Interviewer: The target is a histidine kinase from Gammaproteobacteria, with this sequence: MIIKPNPKQILLVDDDELFLKILTQYLDEAQYSYIACKDSQLAQNYLLQDPDKFFVVLSDRVMPKLHGLQLLTQMKRNALEIPLVLFSGEASKEERCEAIAQGVYDFFYKPISKELLFALLKKIKKQLL

The starting minibinder has this sequence: GERELARQIADVYRALIRILRLKKAGRLSREERRRYDAELARLIAEAQRLQREVEAEKARRAA

In silico complex, binder last:
């Protein structure tokens, strides 16, 4: 059984298998539930089919099929209010500012430290109360 | 160039993953834990530095 009913989960979306492995090792340590997707279209399907399952989307900015901002656009079109956080290995200051202006919750350069990741997740979970 | 930087970033990621697995696999002495935590911090900083270099290189080529 991959998913438990009712515990809110993290959706990880990134075609970089090494970065996903870093993130999932951190999340396992802190006992967060998550679904990790290499395929951005599959991630979109999870969000559309069962949006209440997730409290945050952690997404790469540039991916095959759907970029992170395109995923955000689809979430908005479907009235999904789940926070989306972008990660990028490379982005200009202008690209970061544009993402925030479009409604991305926050933006980080890869890789994120464990401490910063946990602080981000705690902040988002606290805001859901 | 960008190809060499991408290779270096991947090597740093693999080193990070290796350290994370070592910390998970065993009971560490206090000194071993401090040593691994310091190395993780160093590798994260190095990866972030390399990512900034990729960004700077792209900016130079666009100019």
């Amino acid at each position: 059984m991959i998913i438990k009913p009712n515990p809110k989960q993290i959706l990880l979306v990134d075609d970089d298998e090494l970065f996903l492995k870093i993130l999932t090792q951190y999340l396992d340590e802190a006992q967060y539930s998550y679904i990790a997707c290499k395929d951005s279209q599959l991630a979109q399907n999870y969000l559309l089919q069962d949006p209440d399952k997730f409290f945050v989307v952690l997404s790469d900015r540039v991916m095959p099929k759907l970029h992170g901002l395109q995923l955000l656009t689809q979430m908005k079109r479907n009235a999904l209010e789940i926070p989306l956080v972008l990660f990028s290995g490379e982005a200009s200051k202008e690209e970061r500012c544009e993402a925030i202006a479009q409604g991305v919750y926050d933006f980080f350069y890869k890789p994120i430290s464990k401490e910063l990741l946990f602080a981000l997740l705690k902040k988002i979970k606290k805001q859901l109360l | 160039g960008e190809r060499e930087l991408a290779r270096q970033i991947a090597d740093v990621y693999r080193a990070l993953i290796r350290i994370l697995r070592l910390k998970k696999a065993g009971r560490l002495s206090r000194e071993e834990r401090r040593r691994y935590d310091a190395e993780l911090a160093r590798l994260i900083a190095e990866a972030q530095r390399l990512q900034r270099e990729v960004e700077a290189e792209k900016a130079r080529r666009a100019a």

Designer: The structures and binding effects described here, however plausible, are computed predictions and not measurements.

Interviewer: What does L16I do, in the binder's first helix?

Designer: Its predicted effect is large and positive, so it enters the parent sequence. Leucine and isoleucine both rest against target I22, while binder E55 loses a hydrogen bond to the backbone of target S92. These contacts don't explain the gain, though isoleucine's branching may fit the surface better.

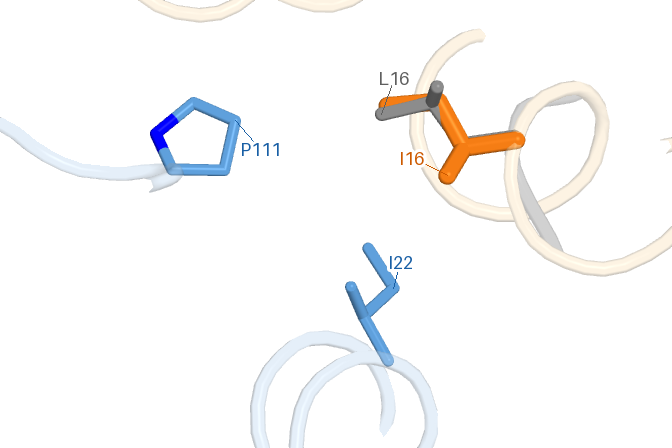
L16I beside target I22 and P111, with the old side chain gray, the new one orange and target residues blue. Here and below, any dashes link polar atoms that lie close in one sampled model; the text counts only contacts that most of the models share.

Interviewer: And I16A at the same position?

Designer: That is far inferior by the score. Isoleucine lies against target I22, but with alanine no reliable binding arrangement is predicted. A methyl group is probably too small to cover this hydrophobic spot, and I16 stays.

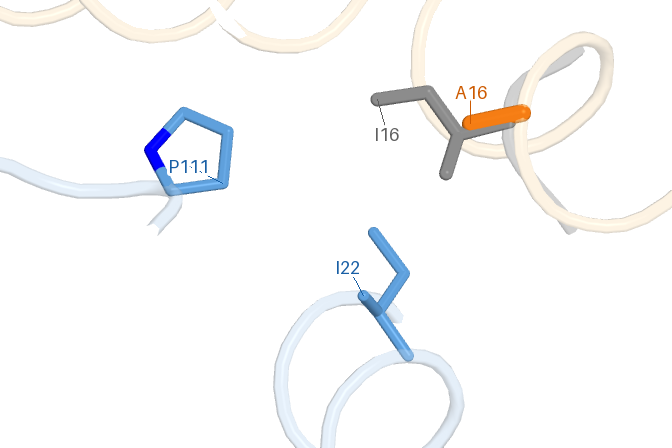
I16A laid onto the parent's pose, with target I22 and P111.

Interviewer: How does E55A fare, in the second helix?

Designer: It is superior by the score and is carried forward. In the parent sequence, binder E55 sits against target E90, and alanine keeps that contact. The likely benefit is removing a negative charge from beside another one.

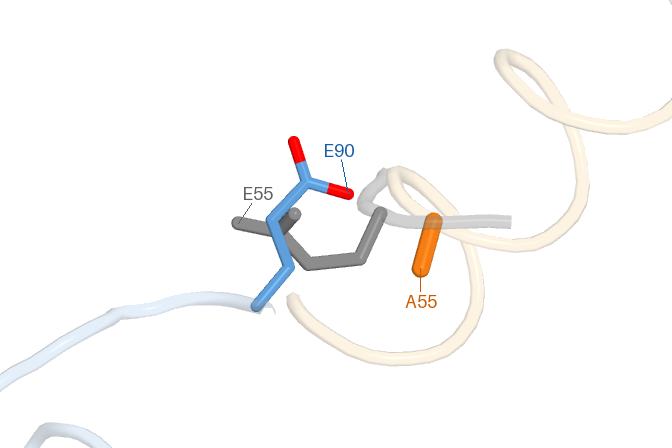
E55A near target E90, with the old binder laid onto the new pose.

Interviewer: What about I17V, in the first helix?

Designer: The predicted effect is negative, so isoleucine remains. Binder I17 touches target L18, K21 and I22, whereas valine, one carbon smaller, reaches only K21 and I22. Losing the hydrophobic contact with L18 plausibly accounts for the cost.

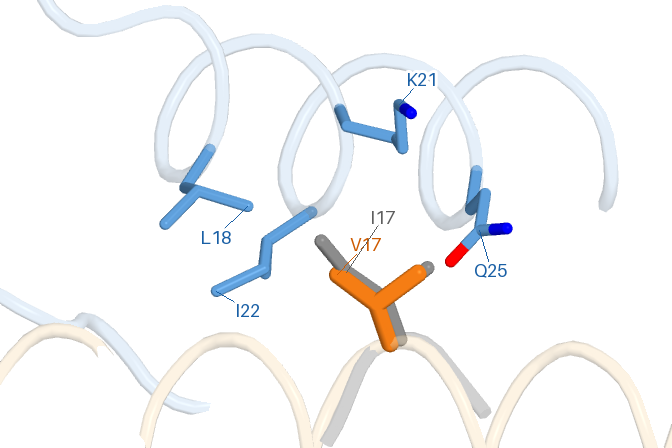
I17V with target L18, K21, I22 and Q25.

Interviewer: What happens with I17N?

Designer: By the score it is far inferior, and it is dropped. Isoleucine's contacts with target L18, K21 and I22 give way to an uncertain placement of the binder. Asparagine is similar in size, but its polar amide probably suits this greasy surface poorly.

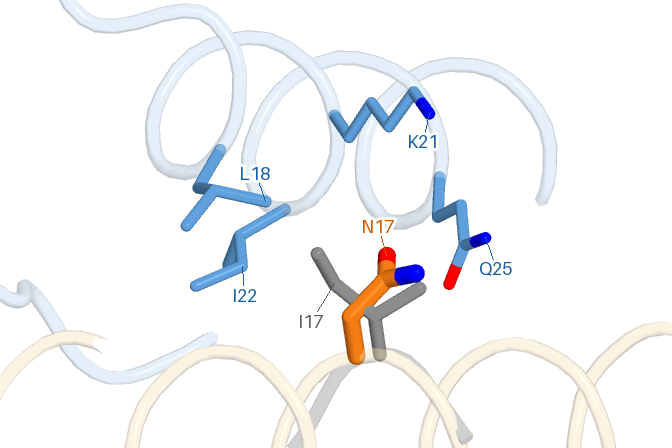
I17N superimposed on the parent's pose, with target L18, K21, I22 and Q25.

Interviewer: What does Q51Y do, in the second helix?

Designer: It has a positive predicted effect and joins the parent sequence. Glutamine contacts target G89, while tyrosine spans both G89 and K110, although binder A55 loses touch with target E90. The broad ring may bridge the two target loops, lying against the glycine and the lysine's hydrocarbon stem.

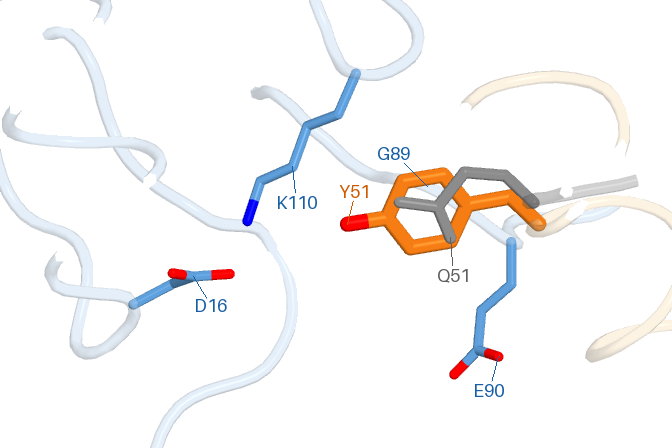
Q51Y among target D16, G89, E90 and K110.

Interviewer: And Y13W, in the first helix?

Designer: The predicted effect is strongly negative, so tyrosine is retained. Binder Y13 nestles among target L18, F19, I22 and P111, and with tryptophan the complex cannot be modelled with confidence. I infer that the larger double ring doesn't fit the space between them.

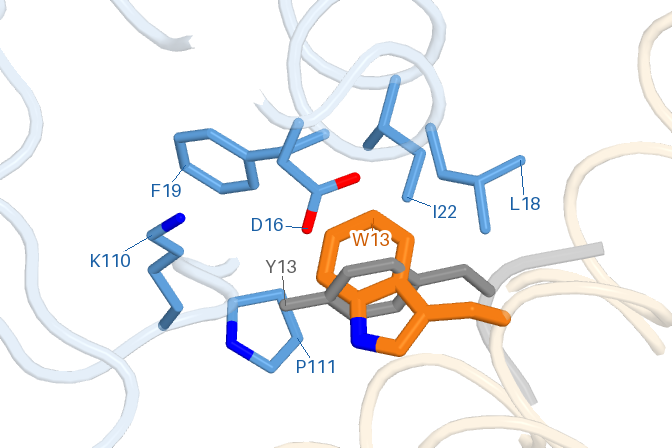
Y13W with target D16, L18, F19, I22, K110 and P111.

Interviewer: How does the trial of Q48D, in the second helix, turn out?

Designer: It is far inferior by the score, and Q48 stays. Glutamine forms a hydrogen bond to the backbone of target P111, while the aspartate variant has no dependable docking. Proline's backbone offers only an acceptor, its carbonyl oxygen. Aspartate is shorter and normally cannot donate a hydrogen bond, which may explain the result.

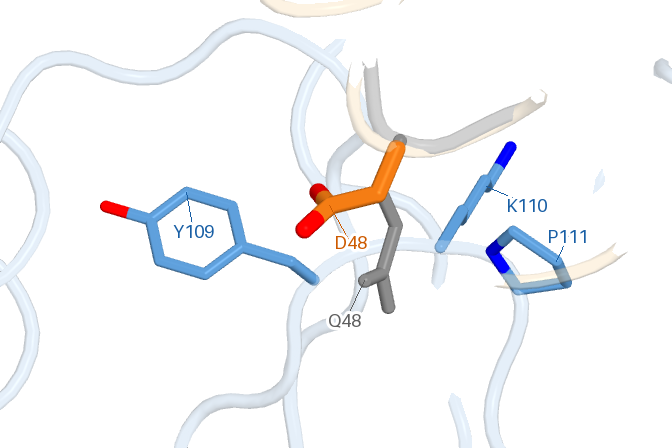
Q48D laid onto the parent's pose, with target Y109, K110 and P111.

Interviewer: What does I17V do now that the parent sequence carries Y51?

Designer: Here its predicted effect is large and negative, so I17 is kept. Valine again holds target K21 and I22 but loses L18, and binder L20 picks up a contact with target I22. Both valine trials point to a need for isoleucine's reach, though the contacts don't show why the penalty is greater here.

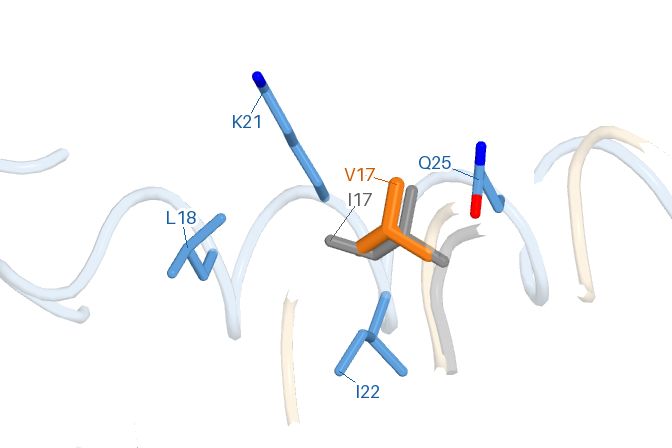
I17V beside target L18, K21, I22 and Q25.

Interviewer: What about Y51K?

Designer: The score places it as far inferior, and tyrosine remains. Lysine keeps the contact with target G89, but replaces the ring's packing against target K110 with a nearby positive charge. Binder A55 regains target E90. Lost packing and charge repulsion probably both contribute to the decline.

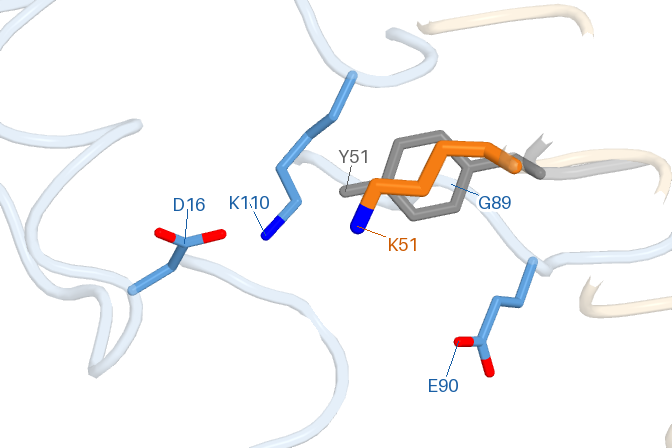
Y51K with target D16, G89, E90 and K110.

Interviewer: How does L20M fare, in the first helix?

Designer: This mutation has a negative predicted effect and isn't adopted. Leucine rests on target Q25 and Y26, and methionine touches both plus I22, so the contacts alone don't explain the outcome. Holding the more flexible methionine in place may cost more than the added contact returns.

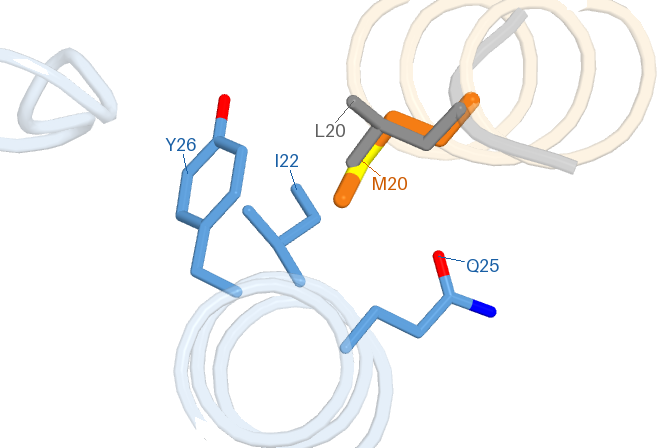
L20M alongside target I22, Q25 and Y26.

Interviewer: And A6R, near the start of that helix?

Designer: It is superior by the score and becomes part of the parent sequence. Alanine has no consistent contact with the target, whereas arginine forms a salt bridge with target E90. Its length and positive charge seem to let the first helix reach an acidic loop residue that binder K58 also pairs with.

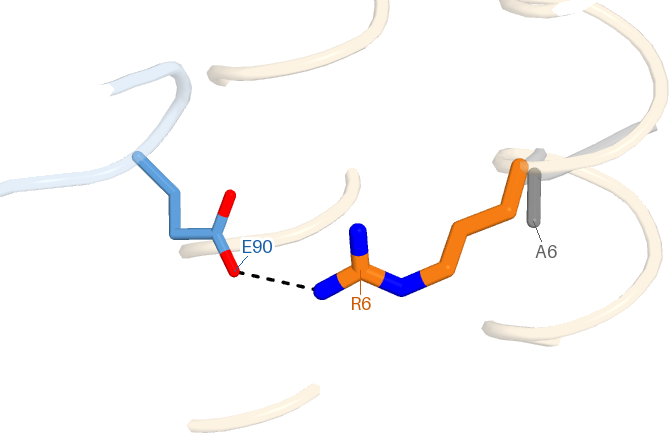
A6R with target E90.

Interviewer: What happens with Q48L?

Designer: The predicted effect is negative, so glutamine stays. Leucine lies against target P111 but cannot make the hydrogen bond to its backbone. Binder V54 also gains a contact with target E90. Apparently this extra packing doesn't make up for the lost polar interaction.

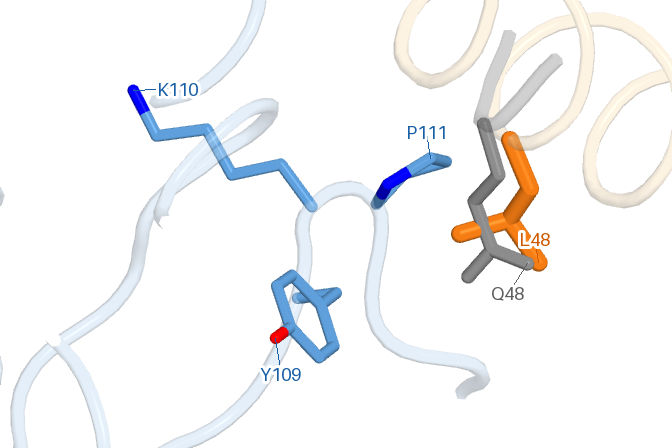
Q48L near target Y109, K110 and P111.

Interviewer: And Q48M?

Designer: It is inferior by the score and is set aside. In place of glutamine's hydrogen bond, methionine only grazes target Y109, K110 and P111. It has roughly glutamine's length, so together with aspartate and leucine it suggests that the amide's ability to donate a hydrogen bond is what counts.

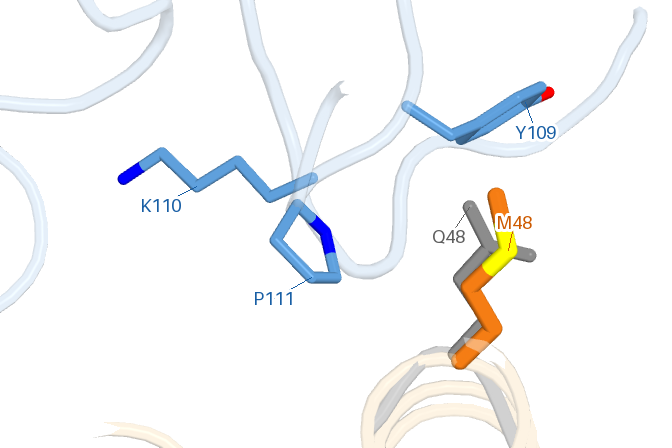
Q48M near target Y109, K110 and P111.

Interviewer: What does I17E do?

Designer: Its predicted effect is strongly negative, leaving the parent sequence unchanged. Isoleucine covers target L18, K21 and I22, while glutamate yields no trustworthy model of the complex. One might expect it to pair with target K21, but burying a carboxylate against the two hydrophobic residues probably costs too much.

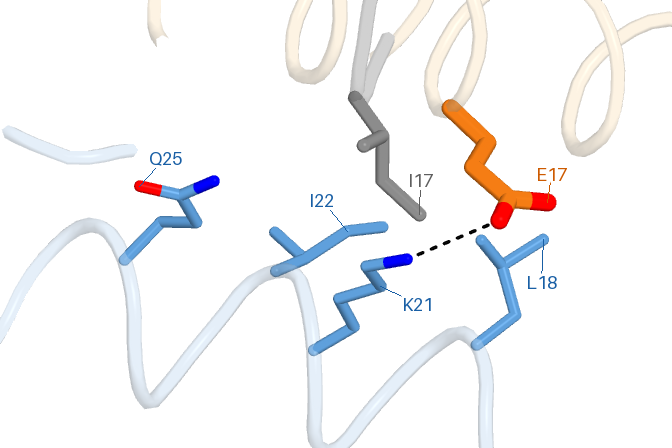
I17E with target L18, K21, I22 and Q25.

Interviewer: And the opposite charge, I17R?

Designer: That too is far inferior by the score, and I17 remains. The binder has no well-defined placement, so no new contacts can be assigned. Arginine might repel target K21, but since asparagine and glutamate also fare badly, the simpler inference is that target L18 and I22 need a nonpolar partner.

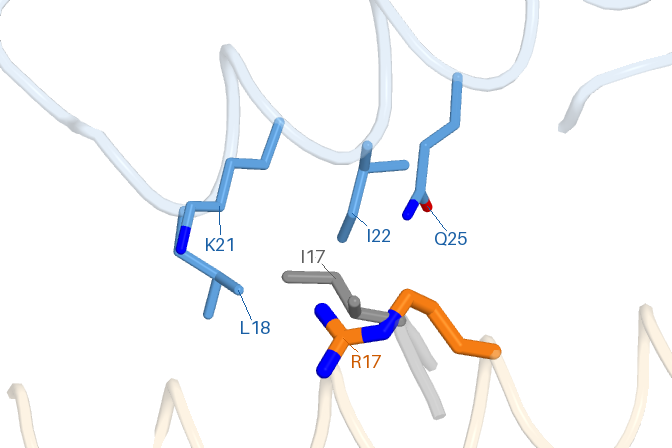
I17R with target L18, K21, I22 and Q25.

Interviewer: How does Y13F turn out?

Designer: The predicted effect is about neutral, and the parent sequence keeps tyrosine. Phenylalanine meets the same target residues, L18, F19, I22 and P111. The hydroxyl therefore looks dispensable, and given the tryptophan result, a single six-membered ring seems to be the shape that fits.

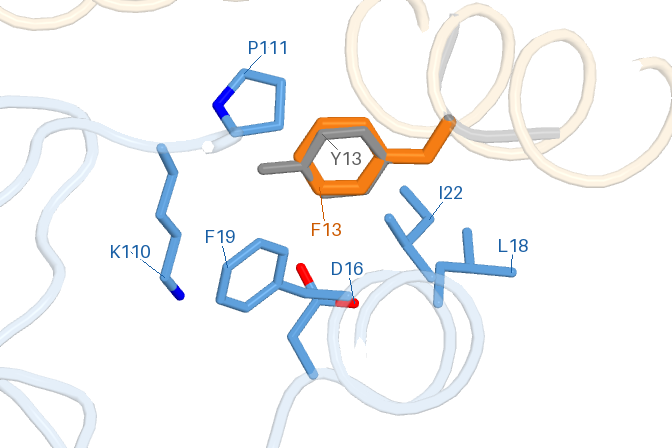
Y13F among target D16, L18, F19, I22, K110 and P111.

Interviewer: What about I44A, in the second helix?

Designer: By the score it is inferior, so isoleucine is retained. Binder I44 sits against target P111 and S113, while alanine merely brushes P111. Binder Q48 also loses its hydrogen bond to the target backbone, which suggests that bulk at position 44 helps position the glutamine one helical turn away.

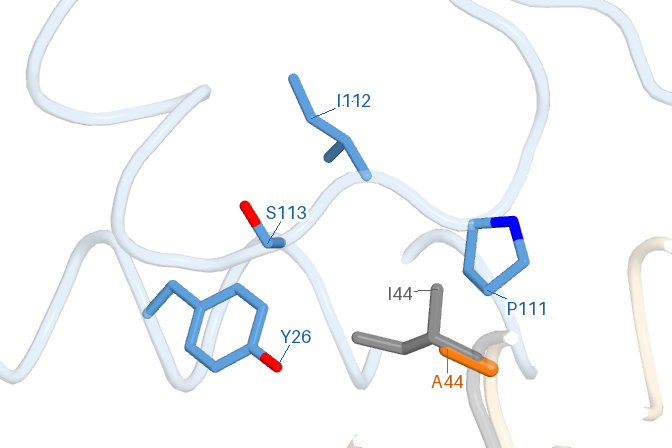
I44A with target Y26, P111, I112 and S113.

Interviewer: What happens with Y51E?

Designer: It has a large negative predicted effect, and Y51 stays. Glutamate still touches target G89 but loses tyrosine's contact with target K110, forming no salt bridge despite the opposite charge. With glutamine, lysine and glutamate all behind tyrosine, packing across both residues appears to matter more than charge.

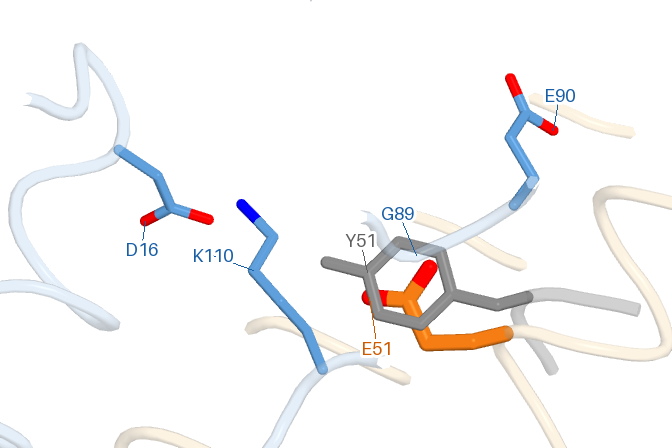
Y51E beside target D16, G89, E90 and K110.

Interviewer: Which design is best overall?

Designer: The one carrying A6R/L16I/Q51Y/E55A. It is far superior to the starting design by the score, and its interface is predicted with confidence.

Its sequence is: GERELRRQIADVYRAIIRILRLKKAGRLSREERRRYDAELARLIAEAQRLYREVAAEKARRAA

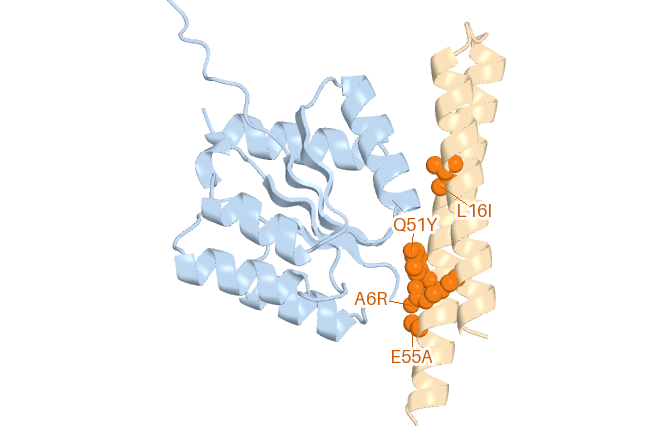
The whole final complex, with the target pale blue, the binder pale orange and the side chains that differ from the start as orange spheres.

Interviewer: What does this target want from a binder?

Designer: The predictions favor closely fitted hydrophobic side chains on the binder's first helix. Position 13 takes tyrosine or phenylalanine against target L18, F19, I22 and P111. Isoleucine is preferred at 16, against target I22, and at 17, across target L18, K21 and I22. Leucine at 20 covers target Q25 and Y26.

Along the target's loops, they favor isoleucine at binder position 44 beside target P111 and S113, glutamine at 48 to donate a hydrogen bond to the P111 backbone, and tyrosine at 51 across target G89 and K110. Around target E90, they favor positive partners, binder R6 and K58, with alanine over glutamate at 55.

They argue against shrinking binder positions 16, 17 or 44, against tryptophan at 13 or methionine at 20, and against a polar residue at 17, either charge at 51 or loss of the amide at 48.